A histidine sits on a strand of the target, the hydrogenase assembly protein HupF from Pseudomonadota, offering both a ring to pack against and nitrogens for hydrogen bonding. A 92-residue minibinder lays two helices across it and the surrounding surface. All structures and outcomes described here are predictions from modelling, and none has been checked by experiment.

Target sequence: MCLAIPARVIELTPPEMAVVDIGGVRRPVNISMVDAELGDYLIVHVGFAISKIDPQSARESYESFLEVAEAMGDAELKATIEQAMAGMEG

Starting binder sequence: MSLLSSESGAEKFRNFQRRNLLDLAEDAHEAYRRLKKRGADDKIEKMREVWESLHDEMKTIFPDVPDPTIDDLFDNIDDYDAFRRILRRIRQ

In silico complex, binder last:
Amino acid sequence: MCLAIPARVIELTPPEMAVVDIGGVRRPVNISMVDAELGDYLIVHVGFAISKIDPQSARESYESFLEVAEAMGDAELKATIEQAMAGMEG
Amino acid sequence: MSLLSSESGAEKFRNFQRRNLLDLAEDAHEAYRRLKKRGADDKIEKMREVWESLHDEMKTIFPDVPDPTIDDLFDNIDDYDAFRRILRRIRQ
């Protein structure tokens, strides 16, 4: 099942890789298809960055994920999204 | 006035998954078109795994959509109008 939660670039690891963060969960991602920079928000699928989105779009996406997490009673997803949104404030 | 029915949490999650997957397929298609326009053949080849994953997930997430319709979507990634038309049909 695919959940395209926006991932923030916290480290660039040449060539063509980065480390992204989703609410404290850090993952390596192939960025060969996008021009990613530190602090960018990426949409990731199967380890590949598919697109970049601006911070406002990322916030809107996080808000949508929160609504779904509350509707499902998924406390773990909710905590992950809340932590990701807190990182945006910093 | 009161609603005669409401979505359950599971139903809201399922509809969100479907919209999320279709949006992802659209984003992947835009990335693919940019790579094709630039002639980035090595990066286009890397997208094979992305297309295979999306293809499999769509069959799982949309069990009521006939398999040939989903197959046609991914057979037409080089035909922008056909891809978008089929994706729009699945979205409804």
């Amino acid at each position: 099942m695919c959940l395209a939660i926006p991932a923030r670039v916290i480290e660039l690891t040449p060539p063509e890789m980065a480390v992204v963060d989703i609410g404290g969960v850090r993952r390596p991602v192939n960025i060969s298809m996008v021009d990613a920079e530190l602090g960018d928000y990426l949409i990731v699928h199967v380890g590949f960055a598919i697109s970049k989105i601006d911070p406002q779009s990322a916030r809107e996406s996080y808000e949508s994920f929160l609504e779904v997490a509350e509707a499902m009673g998924d406390a773990e997803l909710k905590a992950t999204i809340e932590q990701a949104m807190a990182g945006m404030e910093g | 006035m009161s609603l005669l029915s409401s979505e359950s949490g599971a139903e809201k999650f399922r509809n969100f998954q479907r919209r999320n997957l279709l949006d992802l397929a659209e984003d992947a298609h835009e990335a693919y078109r940019r790579l094709k326009k630039r002639g980035a053949d090595d990066k286009i080849e890397k997208m094979r795994e992305v297309w295979e994953s999306l293809h499999d997930e769509m069959k799982t997430i949309f069990p009521d959509v006939p398999d040939p319709t989903i197959d046609d979507l991914f057979d037409n990634i080089d035909d922008y109008d056909a891809f978008r038309r089929i994706l729009r049909r699945i979205r409804q």

The histidine is the target's His45, initially met by Leu24 on the binder's first helix and by Ser53 and Leu54 on its second. Every substitution is made in the binder, and each candidate is compared with the parent sequence, the best design up to that point.

## Candidate 1: positions 43 and 54

With arginine in place of Lys43 and phenylalanine in place of Leu54, the modelled interface deteriorates sharply. Arg43 adds a salt bridge to HupF's Glu16, and Phe54, like leucine, rests on the target's His45. However, binder Asn20 loses its hydrogen bond to the backbone of target Ala4, and binder Val50 leaves target Ile50. The larger side chains may shift the helices, though neither can be blamed alone.

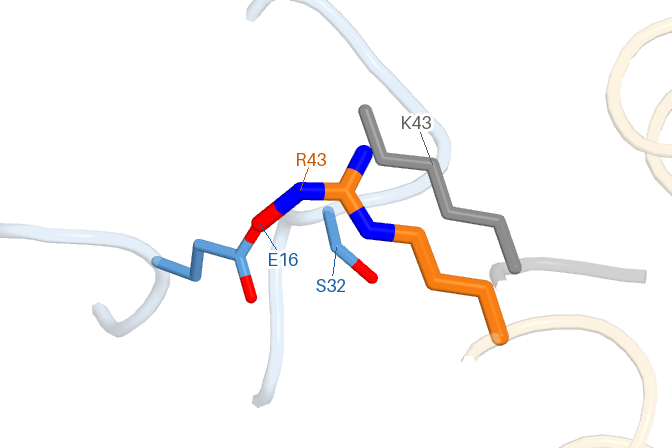
Arginine in place of Lys43 beside target Glu16 and Ser32, with the old side chain gray, the new one orange and target residues blue. Throughout, dashed lines are the polar contacts of just the one model drawn; the discussion ignores those that don't recur across predictions.

## Candidate 2: positions 47 and 57

Histidine in place of Met47, with lysine in place of Glu57, makes the modelled interface deteriorate. His47 keeps the contact with HupF's Met33, and Lys57 packs against the target's Cys2 and His45, which glutamate only grazes. The contacts offer no clear explanation, although a polar ring may suit Met33 less well than a flexible, nonpolar chain.

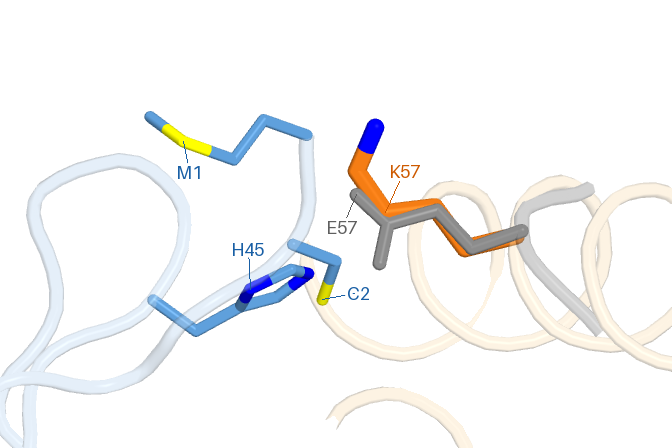
Lysine in place of Glu57, near target Met1, Cys2 and His45.

## Candidate 3: positions 10 and 50

The modelled interface deteriorates greatly with tyrosine in place of Ala10 and alanine in place of Val50. Tyr10 finds no lasting partner. Valine on the second helix lies against HupF's Phe48 and Ile50, which alanine's methyl group cannot reach. Lost hydrophobic packing is a plausible cause, but the substitutions are not separated.

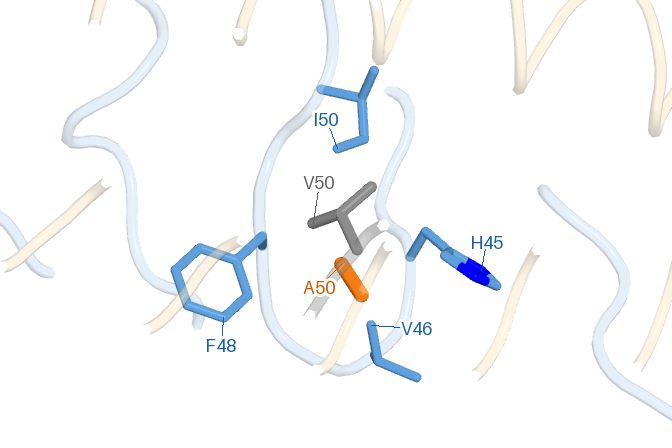
Alanine in place of Val50, with target His45, Val46, Phe48 and Ile50.

## Candidate 4: positions 16 and 49

Lysine in place of Phe16 and lysine in place of Glu49 leave the modelled interface essentially unchanged. Lys16 retains the ring's contacts with Ser64, Phe65 and Val68 on a target helix and adds a hydrogen bond to that serine. Its long hydrocarbon stem apparently stands in for the ring. Position 49 remains peripheral with either charge, and the parent sequence stays.

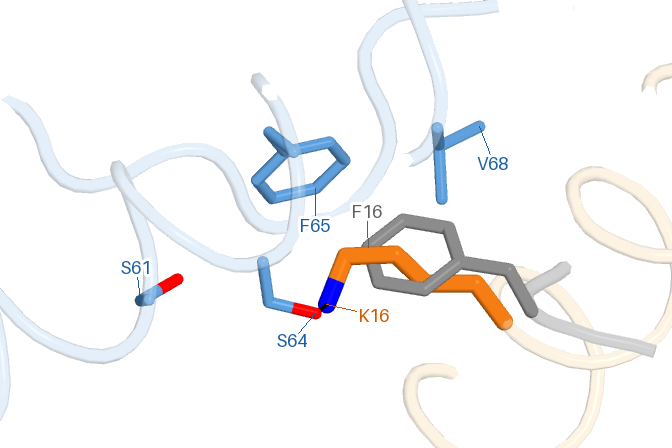
Lysine in place of Phe16, against target Ser64, Phe65 and Val68.

## Candidate 5: position 24

With glutamine in place of Leu24, the modelled interface improves. Leucine packs against HupF's His45 and Ile50; glutamine keeps the Ile50 contact, reaches target Ala4 and hydrogen-bonds to His45. Along the same helix, binder Phe16, Gln17 and Asn20 settle onto target Leu3, although binder Asp27 loses its hydrogen bond to target Ser51. Giving the histidine a polar partner probably accounts for the gain. This candidate becomes the parent sequence.

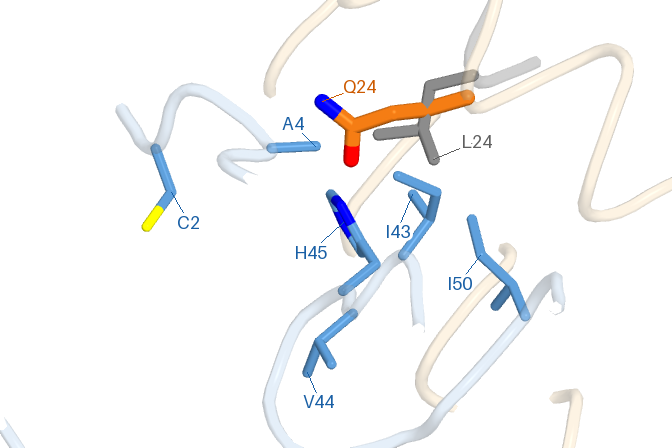
Glutamine in place of Leu24, near target Ala4, His45 and Ile50.

## Candidate 6: position 24

Histidine in place of Gln24 causes the modelled interface to deteriorate markedly. The ring touches HupF's Ala4, Ile43, His45 and Ile50, but the hydrogen bond to His45 is gone, and binder Phe16 and Asn20 withdraw from target Leu3. Polarity alone seems insufficient: a rigid ring may fail to adopt the geometry that a flexible amide can.

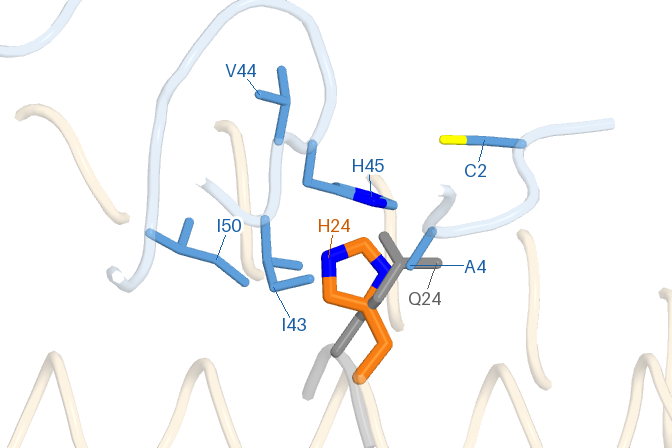
Histidine in place of Gln24, among target Ala4, Ile43, His45 and Ile50.

## Candidate 7: positions 13 and 57

When the binder has leucine in place of Phe13 and valine in place of Glu57, the modelled interface deteriorates severely. Phenylalanine on the first helix spans the target's Leu3, Val68 and Met72, whereas leucine no longer reaches Leu3. Val57 packs on target Cys2. Poorer coverage of the hydrophobic patch may be responsible, though the valine could also contribute.

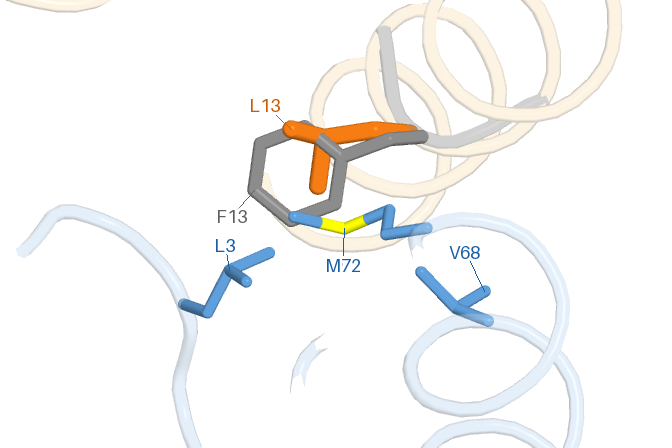
Leucine in place of Phe13, with target Leu3, Val68 and Met72.

## Candidate 8: position 1

Serine in place of Met1 makes no appreciable difference to the modelled interface. Neither residue, at the tip of the binder's opening loop, makes steady contact with HupF, which probably explains the indifference.

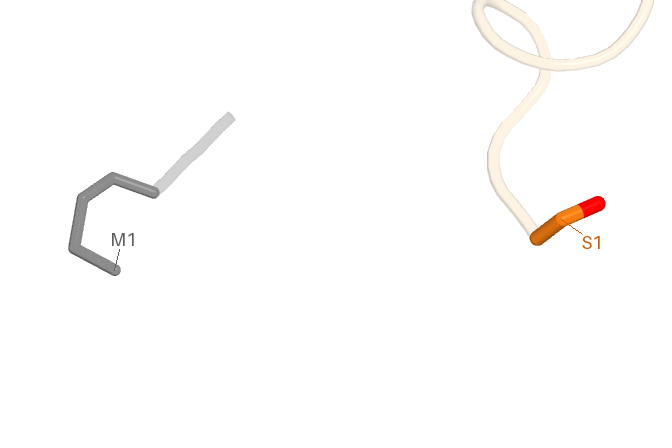
Serine in place of Met1, with the old binder overlaid on the new pose and no target residue close enough to draw.

## Candidate 9: position 53

With leucine in place of Ser53, the modelled interface deteriorates drastically. Serine hydrogen-bonds to HupF's His45 and packs against its Val46. The leucine candidate has no reliably predicted binding arrangement, so its contacts cannot be described. Leucine lacks the hydroxyl group and may also be too bulky for this close approach.

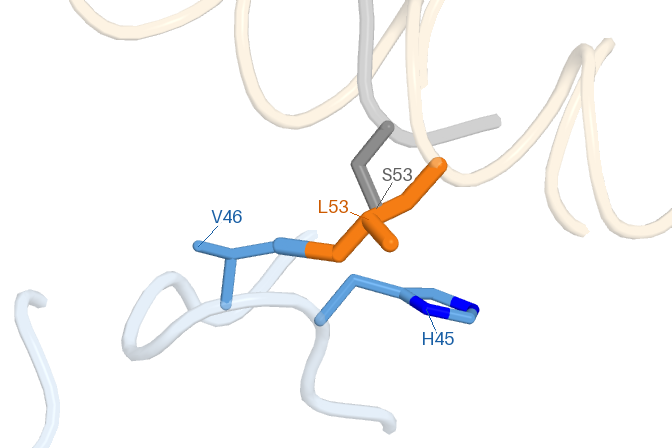
Leucine in place of Ser53, shown with target His45 and Val46.

## Candidate 10: positions 28 and 35

Glutamate in place of Ala28, together with valine in place of Leu35, makes the modelled interface deteriorate steeply. Glu28 keeps alanine's contact with HupF's Ile50 and adds a hydrogen bond to its His45, while Val35 still touches target Met33. Yet binder Gln17 and Asn20 leave target Leu3, and binder Gln24 leaves target Ala4. The new bond may come at the expense of the first helix's seating.

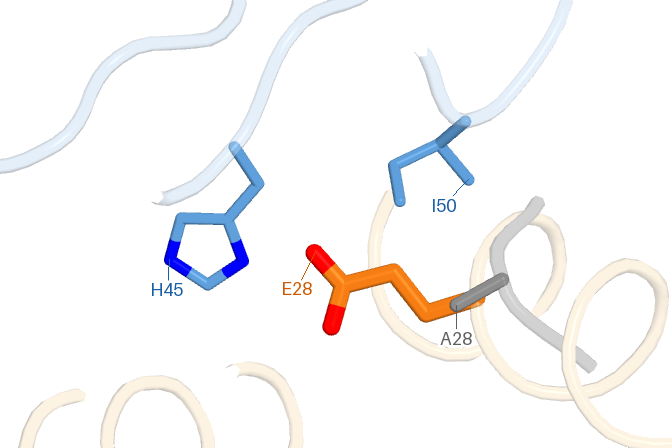
Glutamate in place of Ala28, beside target His45 and Ile50.

## Candidate 11: position 20

The modelled interface holds steady with glutamine in place of Asn20. Both amides hydrogen-bond to the backbone of HupF's Ala4, and the longer one trades packing on target Leu3 for target Phe65. Preserving the backbone bond may be what makes the exchange neutral.

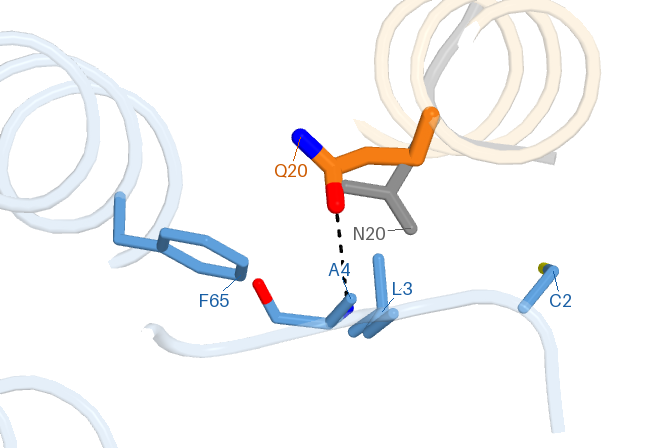
Glutamine in place of Asn20, near target Leu3, Ala4 and Phe65.

## Candidate 12: positions 31 and 57

Given leucine in place of Ala31 and asparagine in place of Glu57, the modelled interface improves. Alanine only brushes HupF's Ile50, whereas leucine extends from the first helix to pack against both that residue and target Met33. Asn57 remains as marginal as the glutamate. Binder Lys46 also gains a hydrogen bond to target Ser32 and packing on target Phe48. Filling hydrophobic space is a likely explanation, although removing a charge at 57 may help too. Both substitutions join Gln24 in the parent sequence.

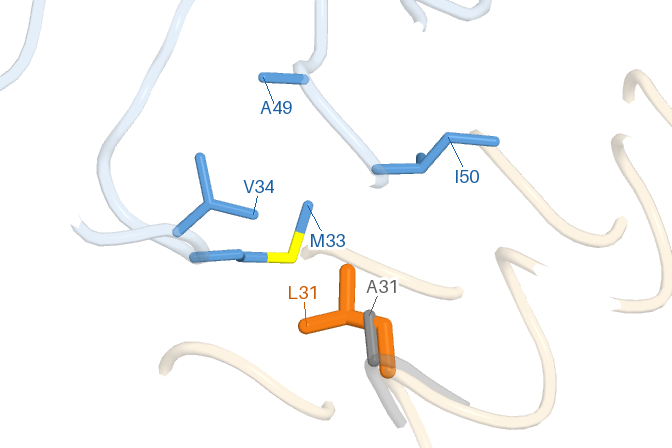
Leucine in place of Ala31, with target Met33 and Ile50.

## Candidate 13: positions 20 and 46

With tyrosine in place of Asn20 and glutamate in place of Lys46, the modelled interface deteriorates substantially. Tyr20 keeps the backbone hydrogen bond to HupF's Ala4 and adds packing on its Phe65. Glu46 loses lysine's salt bridge to target Glu16 and hydrogen bond to target Ser32, although binder Lys43 takes up a bridge to Glu16. Charge repulsion could explain the decline, as could the tyrosine's bulk.

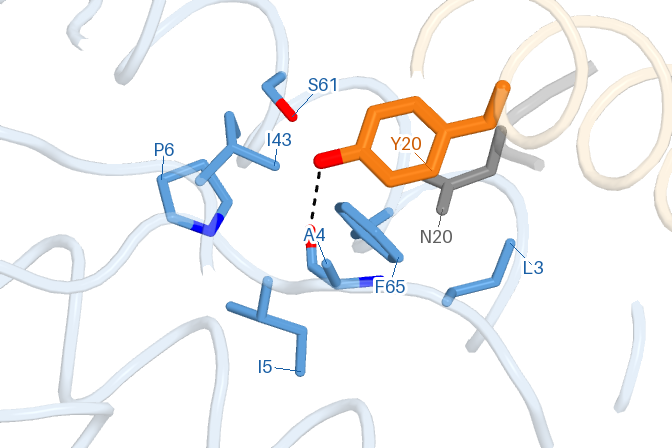
Tyrosine in place of Asn20, near target Leu3, Ala4 and Phe65.

## Candidate 14: positions 2 and 50

Phenylalanine in place of Ser2 and isoleucine in place of Val50 leave the modelled interface much as it was. Position 2 still has no steady partner. Isoleucine covers the target's Phe48 and Ile50 just as valine does, suggesting that either branched side chain is large enough.

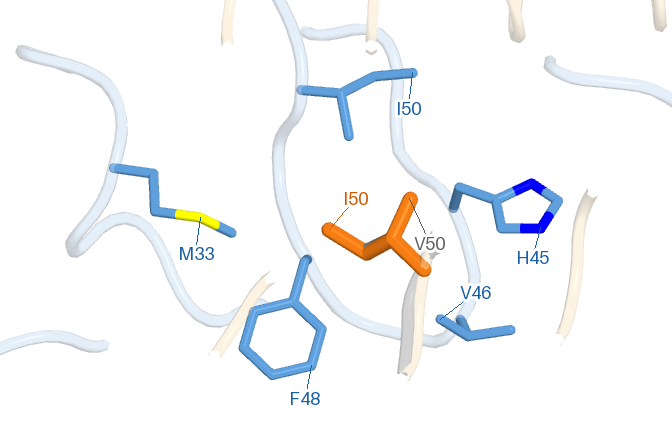
Isoleucine in place of Val50, against target Phe48 and Ile50.

## Candidate 15: positions 3 and 16

With phenylalanine in place of Leu3 and leucine in place of Phe16, the modelled interface shows little change. Binder position 3 stays out of steady contact. Leu16 gives up the target's Leu3 but retains its Ser64, Phe65 and Val68, while binder Asp27 regains a hydrogen bond to target Ser51.

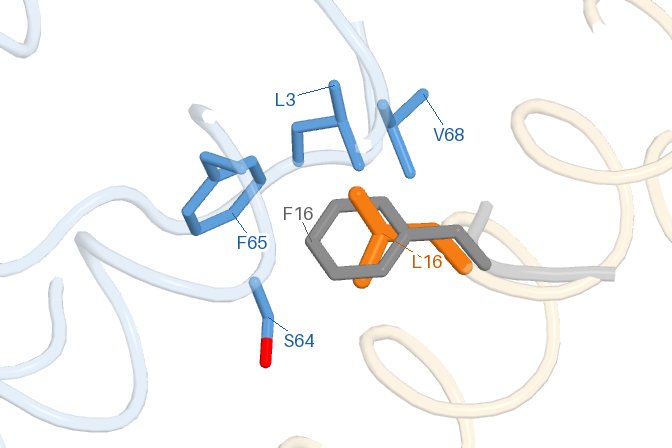
Leucine in place of Phe16, with target Leu3, Ser64, Phe65 and Val68.

## Candidate 16: position 16

Leucine in place of Phe16, on its own, leaves the modelled interface about level. Again it loses target Leu3 while holding the target helix. Together with the lysine candidate, this suggests that position 16 needs some hydrocarbon surface but not necessarily a ring.

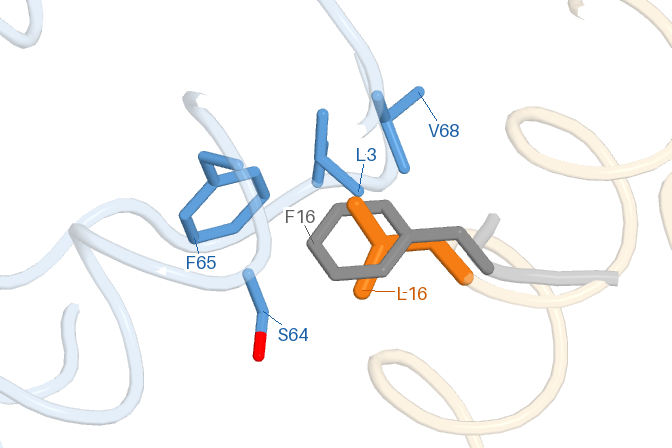
Leucine in place of Phe16 as a single substitution, near target Leu3, Ser64, Phe65 and Val68.

## Candidate 17: positions 50 and 61

Isoleucine in place of Val50, now with leucine in place of Ile61, has no clear effect on the modelled interface. Position 50 keeps its partners, and Leu61 reaches HupF's Met1, where isoleucine has no steady contact. Binder Lys46 loses its hydrogen bond to target Ser32, so small gains and losses may cancel. The parent sequence stands.

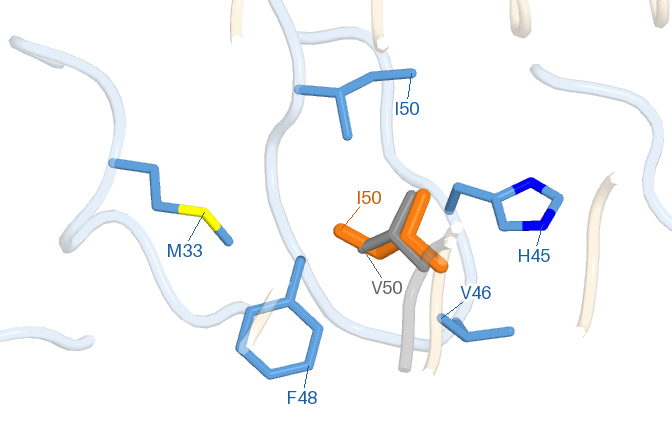
Isoleucine in place of Val50, with target Met33, His45, Phe48 and Ile50.

## The resulting binder

The best design overall is candidate 12, carrying Gln24, Leu31 and Asn57. Its interface is confidently predicted and improves on that of the starting binder.

Final binder sequence: MSLLSSESGAEKFRNFQRRNLLDQAEDAHELYRRLKKRGADDKIEKMREVWESLHDNMKTIFPDVPDPTIDDLFDNIDDYDAFRRILRRIRQ

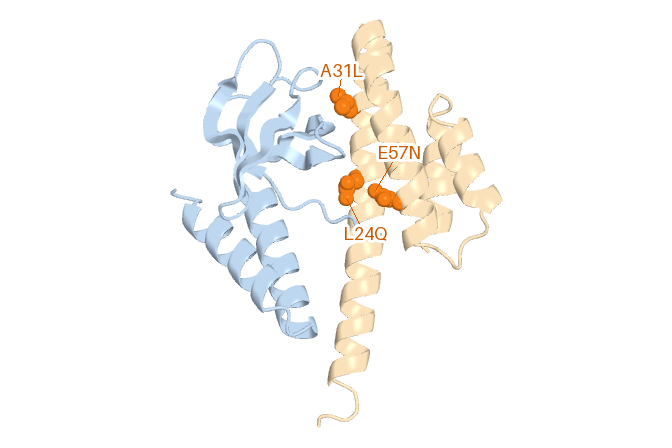
The final complex, with the target pale blue, the binder pale orange and side chains that differ from the start as orange spheres.

Against HupF, the predictions favor hydrogen-bonding partners for the target's His45: a flexible amide at binder position 24 and a small hydroxyl at 53. They disfavor histidine at the former and leucine at the latter. Either amide at binder position 20 can bond to the backbone of target Ala4.

Around this polar center, the models favor hydrophobic cover: binder Phe13 over target Leu3, Val68 and Met72, binder Leu31 across target Met33 and Ile50, and valine or isoleucine at binder position 50 against target Phe48 and Ile50. Binder Lys46 complements the negative charge of target Glu16, while binder position 16 and the opening loop are tolerant. Shrinking binder residues 13 or 50, reversing the charge at 46 and adding glutamate at 28 all look risky, though each is tested only alongside another substitution.